The target was a STAS domain-containing protein from Shewanella, possibly just one domain of the full protein. Its binding site was a largely helical surface, with nonpolar side chains bordered by polar and acidic ones.

Target sequence: MLEFVTQGDRCKLVGELSQQAVVQHWPKVDGLIGNQVNNLDLSGLIYSDTAGIALLIHLCGLATQAGRTLTLHSAPAQLQKLIGLYDLQDFFVEEAQ

The binder was a nanobody (VHH), with this starting sequence: QVQLVESGGGSVQAGGSLRLSCAASGTTLSTYNMGWFRQAPGKEREGVAALFTLFGLTYYADSVKGRFTVSLDNAKNTVYLQMNSLKPEDTALYYCAATSRRSGLSFGPGKYDYWGQGTQVTVSA

Folding the sequences together gives this model.
């Protein structure tokens, strides 16, 4: 189960960012987070797989396409292992701002 | 050494189509993020399309969205820009560019390390 908790310009992801969650949310990805959101807090994620990383990167790409920057914060240790495997470190910041 | 060579430019009437190619040597394009840029006379170079190759994700400037499509042919180590429904405003020198996957996604030319020489596209009314 994946939940999105939005407060102002920040949105916290809580739960599992799995292939199943990606398939569920991908059809509505353009509106998945509000246009006011510039910061995703990843500290509530307990699991992610490669499809989950692809969704996060896609959200960043959509923001860039719209002239905005979406910053990914506080990836937990399990996700950090995948980030390192794919050499995606520069997409993520380690601490919430 | 990474080298990028664009081709496929030319003159076309408004409403027409062109396909630009960007062939790479000295590397495998699938390990880079790719961008297409254009520069009209008297204007700054602007991003047109971006490709995040690892996941096949594509992004477009508002002015070309729905008309232009980026694709990658891994076997030919070539990225393409299919340009449909061309307008006179699309007239420009078109460049392909590459950057390391680590550098993120950007329409900003300053983020790209490798550039082709460009290919001219001219769209007459």
């Amino acid at each position: 189960m994946l939940e999105f908790v939005t407060q102002g310009d920040r949105c916290k992801l809580v739960g599992e960012l799995s292939q199943q969650a990606v398939v569920q949310h991908w059809p509505k990805v353009d509106g998945l987070i509000g246009n006011q959101v510039n910061n995703l807090d990843l500290s509530g994620l307990i699991y992610s797989d490669t499809a989950g990383i692809a969704l996060l990167i896609h959200l960043c790409g959509l923001a860039t396409q719209a002239g905005r920057t979406l910053t990914l914060h506080s990836a937990p240790a399990q996700l950090q292992k995948l980030i390192g495997l794919y050499d995606l470190q520069d997409f993520f910041v380690e601490e919430a701002q | 050494q990474v080298q990028l060579v664009e081709s496929g430019g030319g003159s076309v009437q408004a409403g027409g189509s062109l396909r630009l190619s960007c062939a790479a040597s000295g590397t495998t394009l699938s390990t880079y993020n790719m961008g297409w840029f254009r520069q009209a006379p008297g204007k700054e170079r602007e991003g047109v399309a971006a490709l995040f190759t690892l996941f096949g994700l594509t992004y477009y400037a508002d002015s070309v969205k729905g008309r232009f499509t980026v694709s990658l042919d891994n076997a030919k180590n070539t990225v393409y820009l299919q340009m449909n429904s061309l307008k006179p405003e699309d007239t420009a020198l078109y460049y392909c560019a590459a950057t390391s996957r680590r550098s993120g996604l950007s329409f900003g030319p300053g983020k790209y390390d490798y550039w082709g020489q460009g290919t001219q596209v001219t769209v007459s009314a």

Every structure and every effect on binding described here was computed rather than measured. Residues are numbered sequentially along each chain, not by an antibody convention.

At the start, the binder's CDR2 loop laid F52, L54, F55 and L57 against a mostly hydrophobic target patch that included W26, A54, I57, Y86, L88 and F91. Binder Y59 and the backbone of framework residue Y60 hydrogen-bonded to target H58 and Q65, respectively. CDR3 contributed R101, R102 and L105. This sequence served as the first working design, the best so far, on which each new design was built and against which it was compared.

The first design combined Y59F in CDR2 with R101L in CDR3, and predicted affinity fell. Y59 had hydrogen-bonded to target H58 and rested against G61, L62 and Q65, while R101 had met target L88. The nanobody now docked differently, with F59 at target V22 and L101 at F91. Losing the tyrosine hydroxyl may have mattered, but the two changes could not be separated.

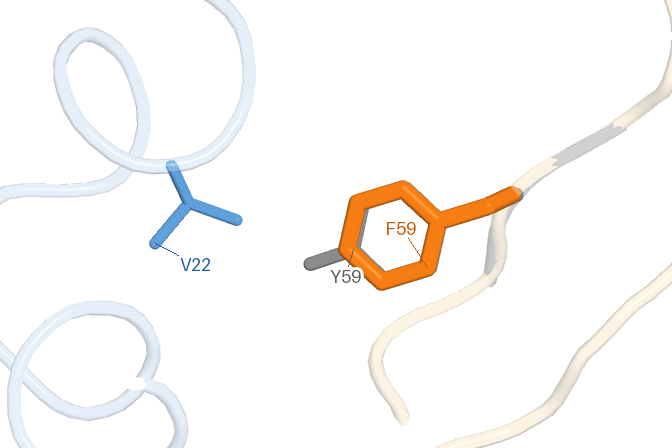
Y59F near target V22, with the old binder overlaid on the new pose (old side chain gray, new one orange, target residues blue). Here and below, any dashes link polar atoms that lie close in one sampled model; the text counts only contacts that most of the models share.

With L105K in CDR3, predicted affinity was far lower. The leucine had lain against target F91, and the lysine variant could not be placed reliably. A charged amine was probably a poor substitute in this nonpolar contact.

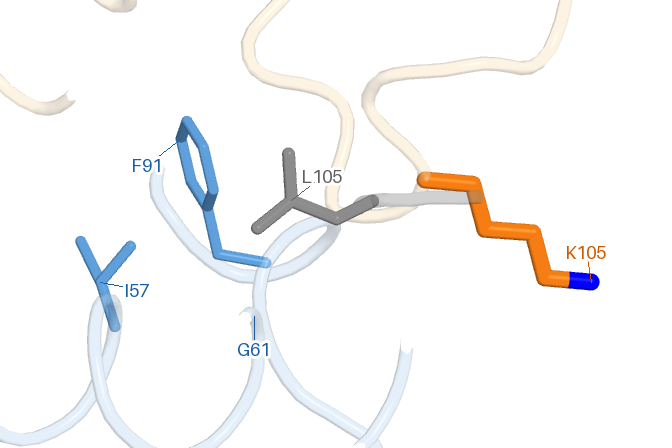
L105K with target I57, G61 and F91.

Pairing F55H in CDR2 with F107L in CDR3 was predicted to impair binding severely. F55 had covered target T50, I53, A54 and I57, whereas F107 had only grazed T64 and Q65. No dependable complex emerged. The more polar histidine was a plausible cause, though neither change was tested alone.

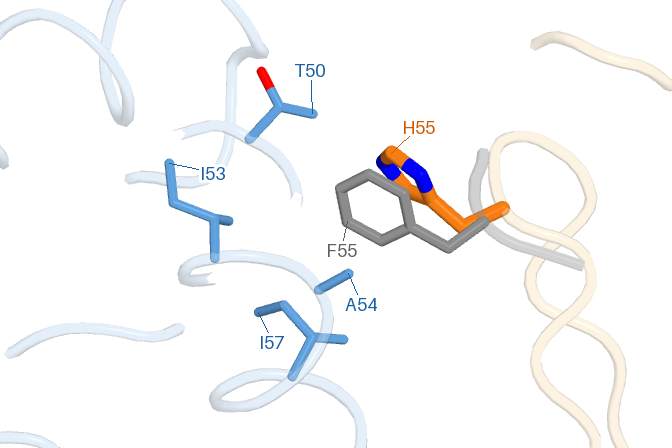
F55H overlaid on the earlier pose, with target T50, I53, A54 and I57.

R102K in CDR3 left predicted affinity about the same. The lysine still touched target D87 but lacked the arginine's salt bridges to D87 and D90, and binder R101 lost contact with target L88. Those salt bridges apparently added little, as is common for charge pairs exposed to water. The arginine stayed.

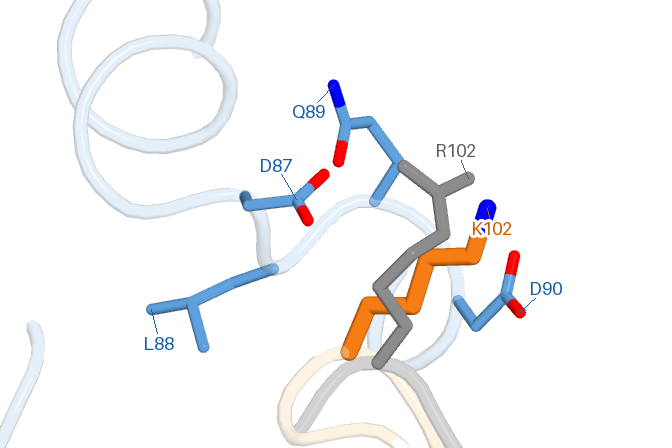
R102K with target D87, L88, Q89 and D90.

Predicted affinity rose with L57F and T58P, both in CDR2. The leucine had contacted target W26, I57 and H58; the phenylalanine kept W26 and H58 and exchanged I57 for A54. Binder position 58 only brushed target Q65, before and after. A flat ring may have fitted better among the target's aromatic residues, or proline may have stiffened the loop. Both changes entered the working design.

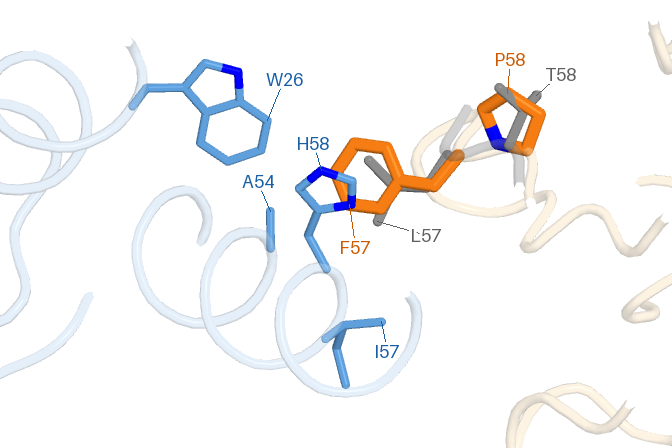
L57F and T58P with target W26, A54, I57 and H58.

Next came F57R, and predicted affinity fell steeply. The ring's contacts with target W26, A54 and H58 gave way to an uncertain placement of the whole binder. A flexible, charged side chain seemed ill suited to this patch.

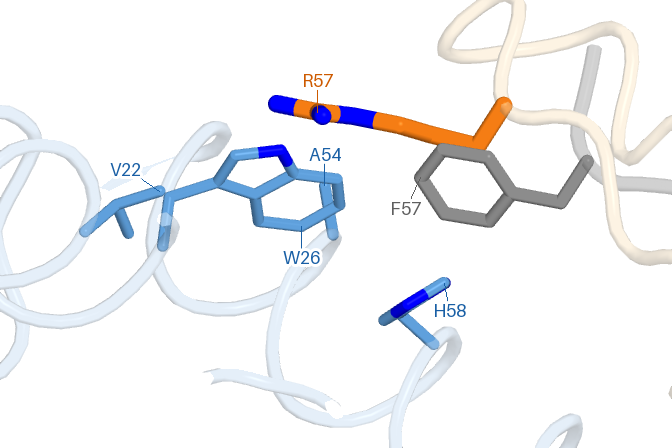
F57R with target V22, W26, A54 and H58.

Y59L was predicted to impair binding greatly. The hydrogen bond to target H58 and the contacts with G61, L62 and Q65 disappeared, and the leucine met W26 in a different binding orientation. Hydrophobicity alone was evidently not enough here.

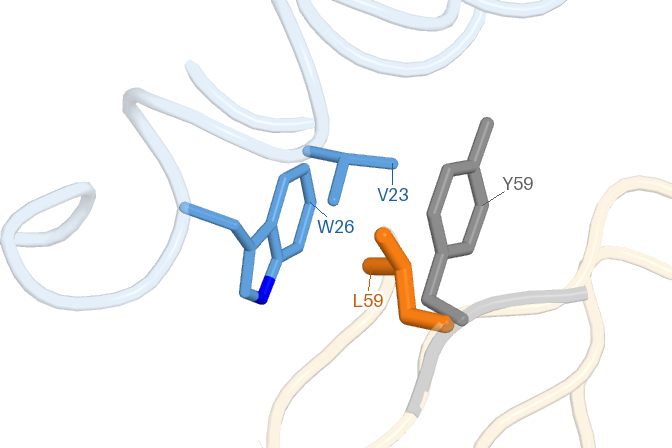
Y59L with target V23 and W26, the old binder overlaid on the new pose.

For Y59H, predicted affinity was also much lower. No trustworthy arrangement replaced the tyrosine's hold on target H58 and its neighbours. Histidine is aromatic and can form hydrogen bonds, but it is shorter and perhaps could not span the same distance.

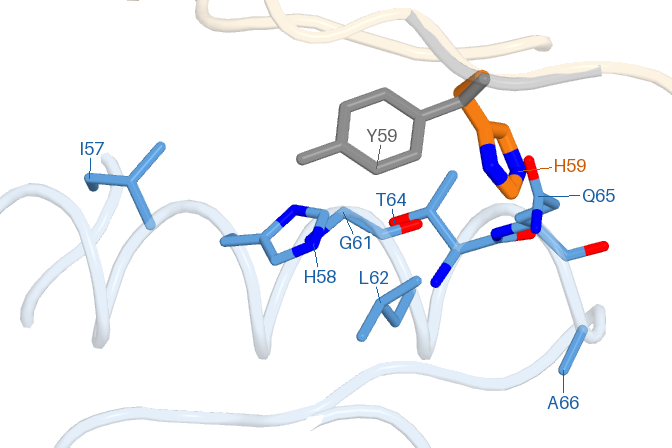
Y59H overlaid on the earlier pose, with target residues including H58, G61, L62 and Q65.

Y59V lowered predicted affinity sharply. As with leucine, the binder shifted, and the valine touched target W26 instead of the helix around H58. Together, these designs suggested that tyrosine's long ring and hydroxyl jointly set the binder's orientation.

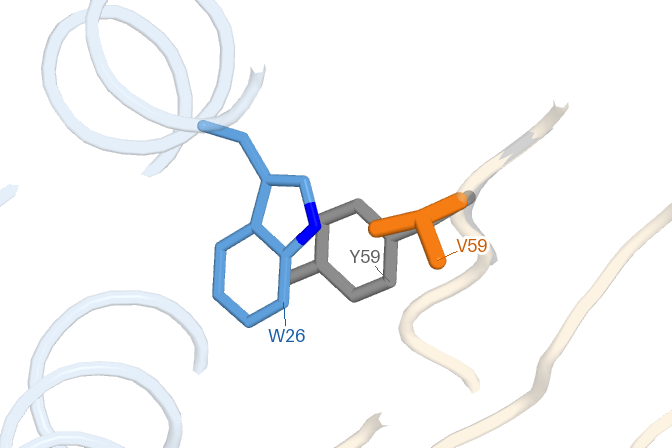
Y59V with target W26, the old binder overlaid on the new pose.

L105I was predicted to improve binding. In the working design, the leucine only skimmed target G61, T64 and F91. Isoleucine sat more closely against G61 and F91, and binder F107 settled onto target T64. Branching nearer the backbone probably gave a better fit while keeping the position nonpolar. This change was carried forward.

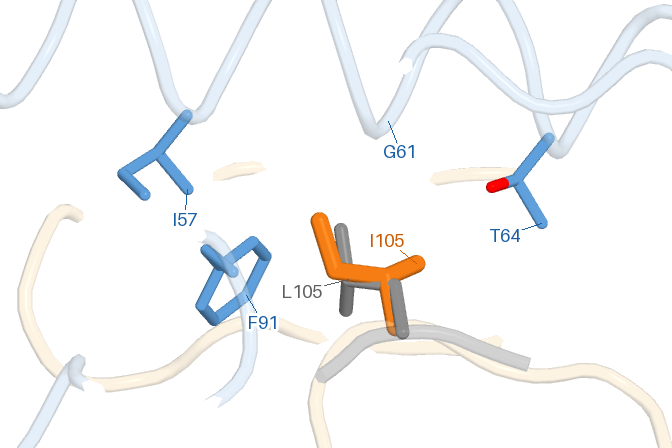
L105I with target I57, G61, T64 and F91.

After L54E in CDR2, predicted affinity was lower. The leucine had touched target Y86 and L88, but the glutamate retained only Y86. Binder I105 also lost target F91, and binder F107 lost target T64. A carboxylate is costly to strip of water, which likely counted against it beside these hydrophobic residues.

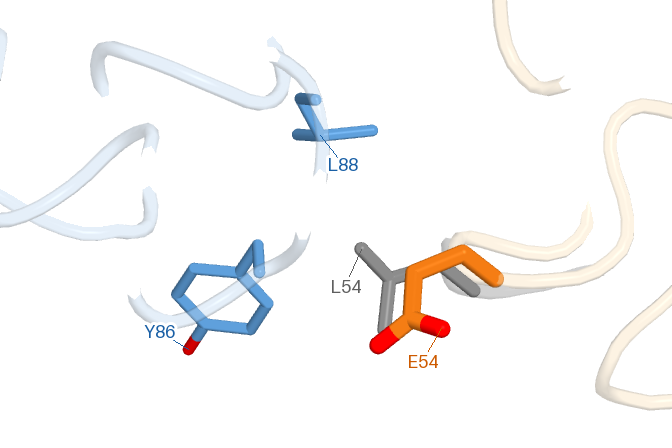
L54E with target Y86 and L88.

G104R in CDR3 raised predicted affinity. The glycine had scarcely reached target F91; the arginine lay against it and hydrogen-bonded to the backbone of target L70, D90 and F91. Binder R102 gained contact with target L88 and a hydrogen bond to the backbone of Y86, while binder I105 lost target G61 and F91. Arginine's long reach and several hydrogen-bond donors suit exposed backbone carbonyls, and the new bonds presumably outweighed the lost packing. R104 joined the working design.

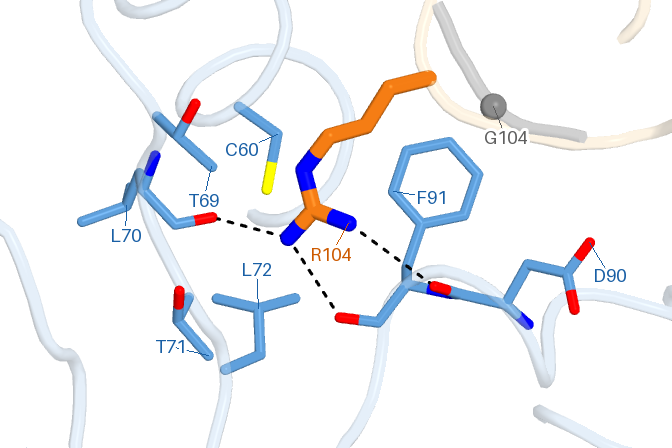
G104R with target residues including L70, D90 and F91.

P58Q made no appreciable difference to predicted affinity. Both residues made only glancing contact with target Q65. Proline therefore seemed dispensable, hinting that the earlier gain owed more to L57F, although that change was never made alone. P58 was retained.

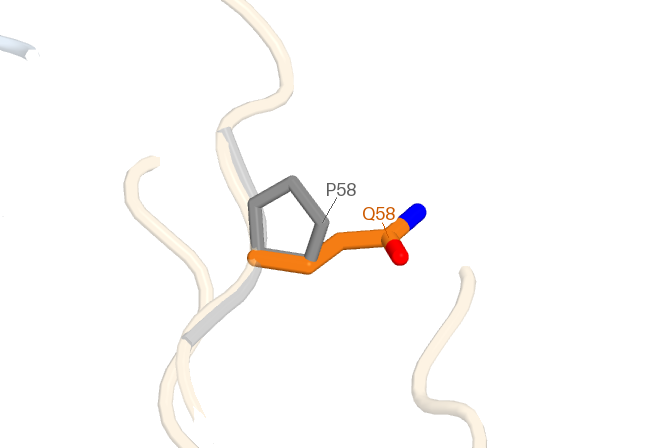
P58Q, with no target residue close enough to be drawn.

With F55W, predicted affinity was essentially unchanged. The larger ring kept target A54 and I57, gave up I53 and reached Y86 and L88, while binder L54 lost target L88. Contacts appeared to be redistributed without net benefit, and F55 remained.

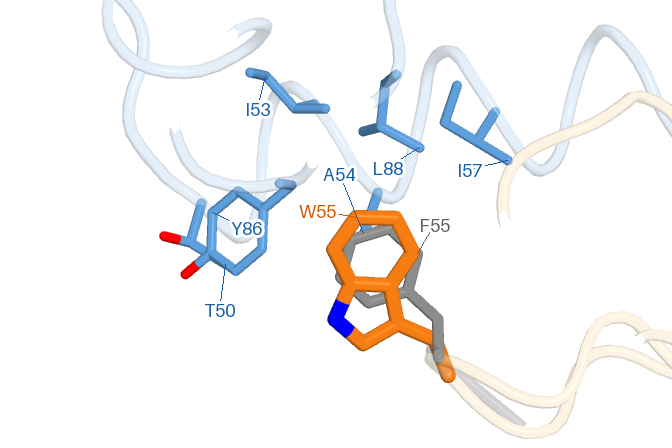
F55W with target residues including I53, A54, I57, Y86 and L88.

The CDR2 changes F52D and Y59S were together predicted to impair binding heavily. F52 had rested on target I57 and F91, and Y59 had gripped the helix around target H58. The variant had no reliable docking position. An acid facing hydrophobic residues could have been harmful, but losing Y59 might alone have explained the result.

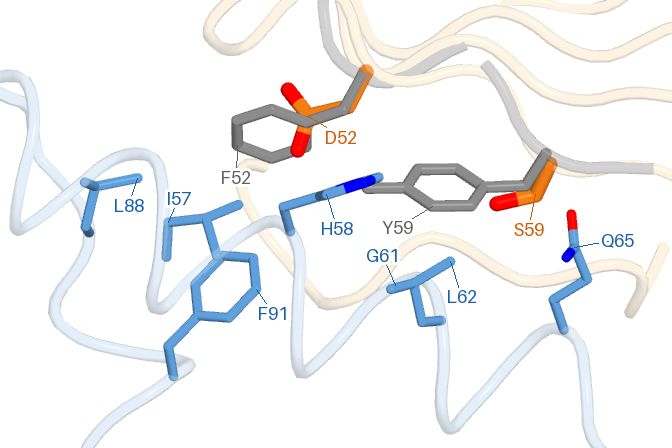
Y59S and F52D overlaid on the earlier pose, with target residues including I57, H58, Q65 and F91.

Predicted affinity fell with F57Y. The tyrosine preserved the contacts with target W26, A54 and H58 and even added a hydrogen bond to the backbone of A54, so the contacts did not explain the decline. Possibly the bond failed to repay the cost of removing water from the hydroxyl.

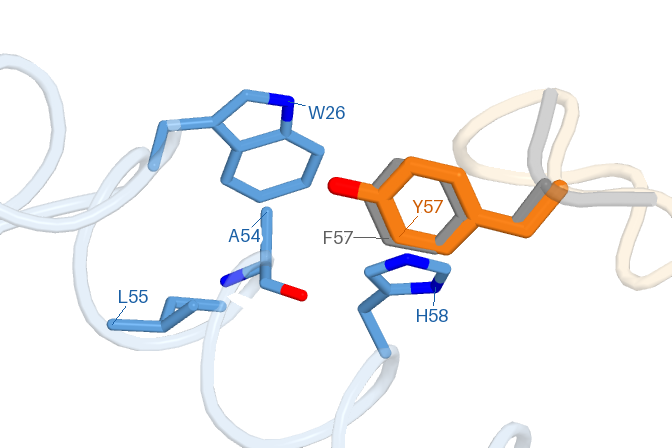
F57Y with target W26, A54, L55 and H58.

I105S gave a much lower predicted affinity. The isoleucine by now rested against target T64, which serine hardly reached. Binder R102 regained a salt bridge to target D87 but lost its contact with L88 and its bond to the Y86 backbone. Nonpolar bulk at position 105 may have helped hold CDR3 in place.

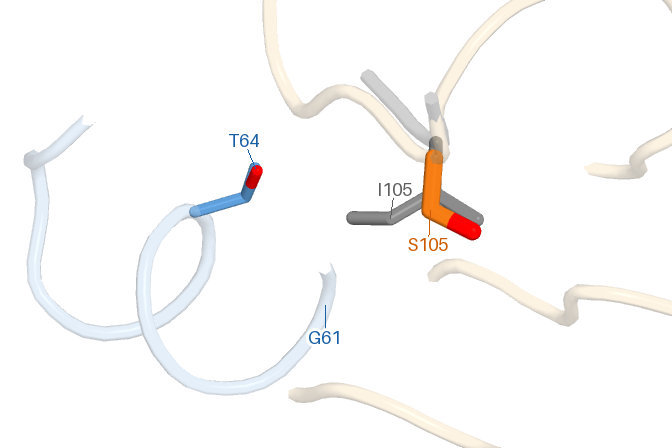
I105S with target G61 and T64.

The best design overall carried L57F, T58P, G104R and L105I. Its predicted affinity was far higher than that of the starting nanobody, and its interface was modelled with confidence.

Final sequence: QVQLVESGGGSVQAGGSLRLSCAASGTTLSTYNMGWFRQAPGKEREGVAALFTLFGFPYYADSVKGRFTVSLDNAKNTVYLQMNSLKPEDTALYYCAATSRRSRISFGPGKYDYWGQGTQVTVSA

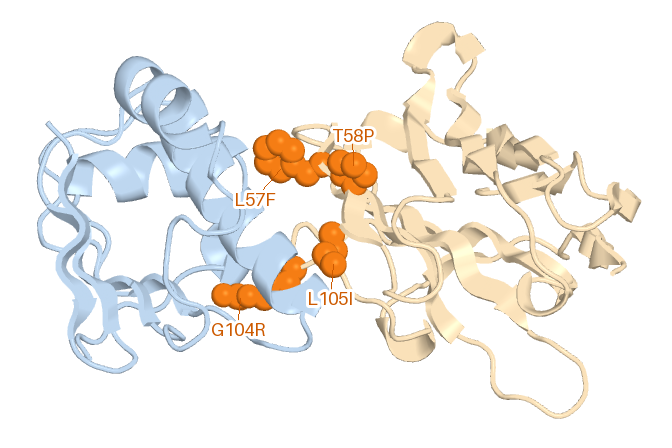
The final complex, with the target pale blue, the binder pale orange and the side chains that differ from the start as orange spheres.

The predictions favored a nonpolar CDR2 face with polar anchors at its edges. Binder position 59 called for tyrosine, bonded to target H58 and lying along G61, L62 and Q65. Position 57 did best with phenylalanine against target W26, A54 and H58. Binder F52, L54 and F55 covered the target patch around I57, Y86, L88 and F91, with tryptophan tolerated at 55 and some freedom at 58. In CDR3, the predictions favored arginine at 104, reaching the target backbone at L70, D90 and F91, and isoleucine at 105. They argued against replacing Y59, placing charges at binder positions 54, 57 or 105, adding a hydroxyl to F57, or shrinking I105 to serine. Salt bridges to target D87 and D90 appeared to matter less than nonpolar fit and well-placed hydrogen bonds.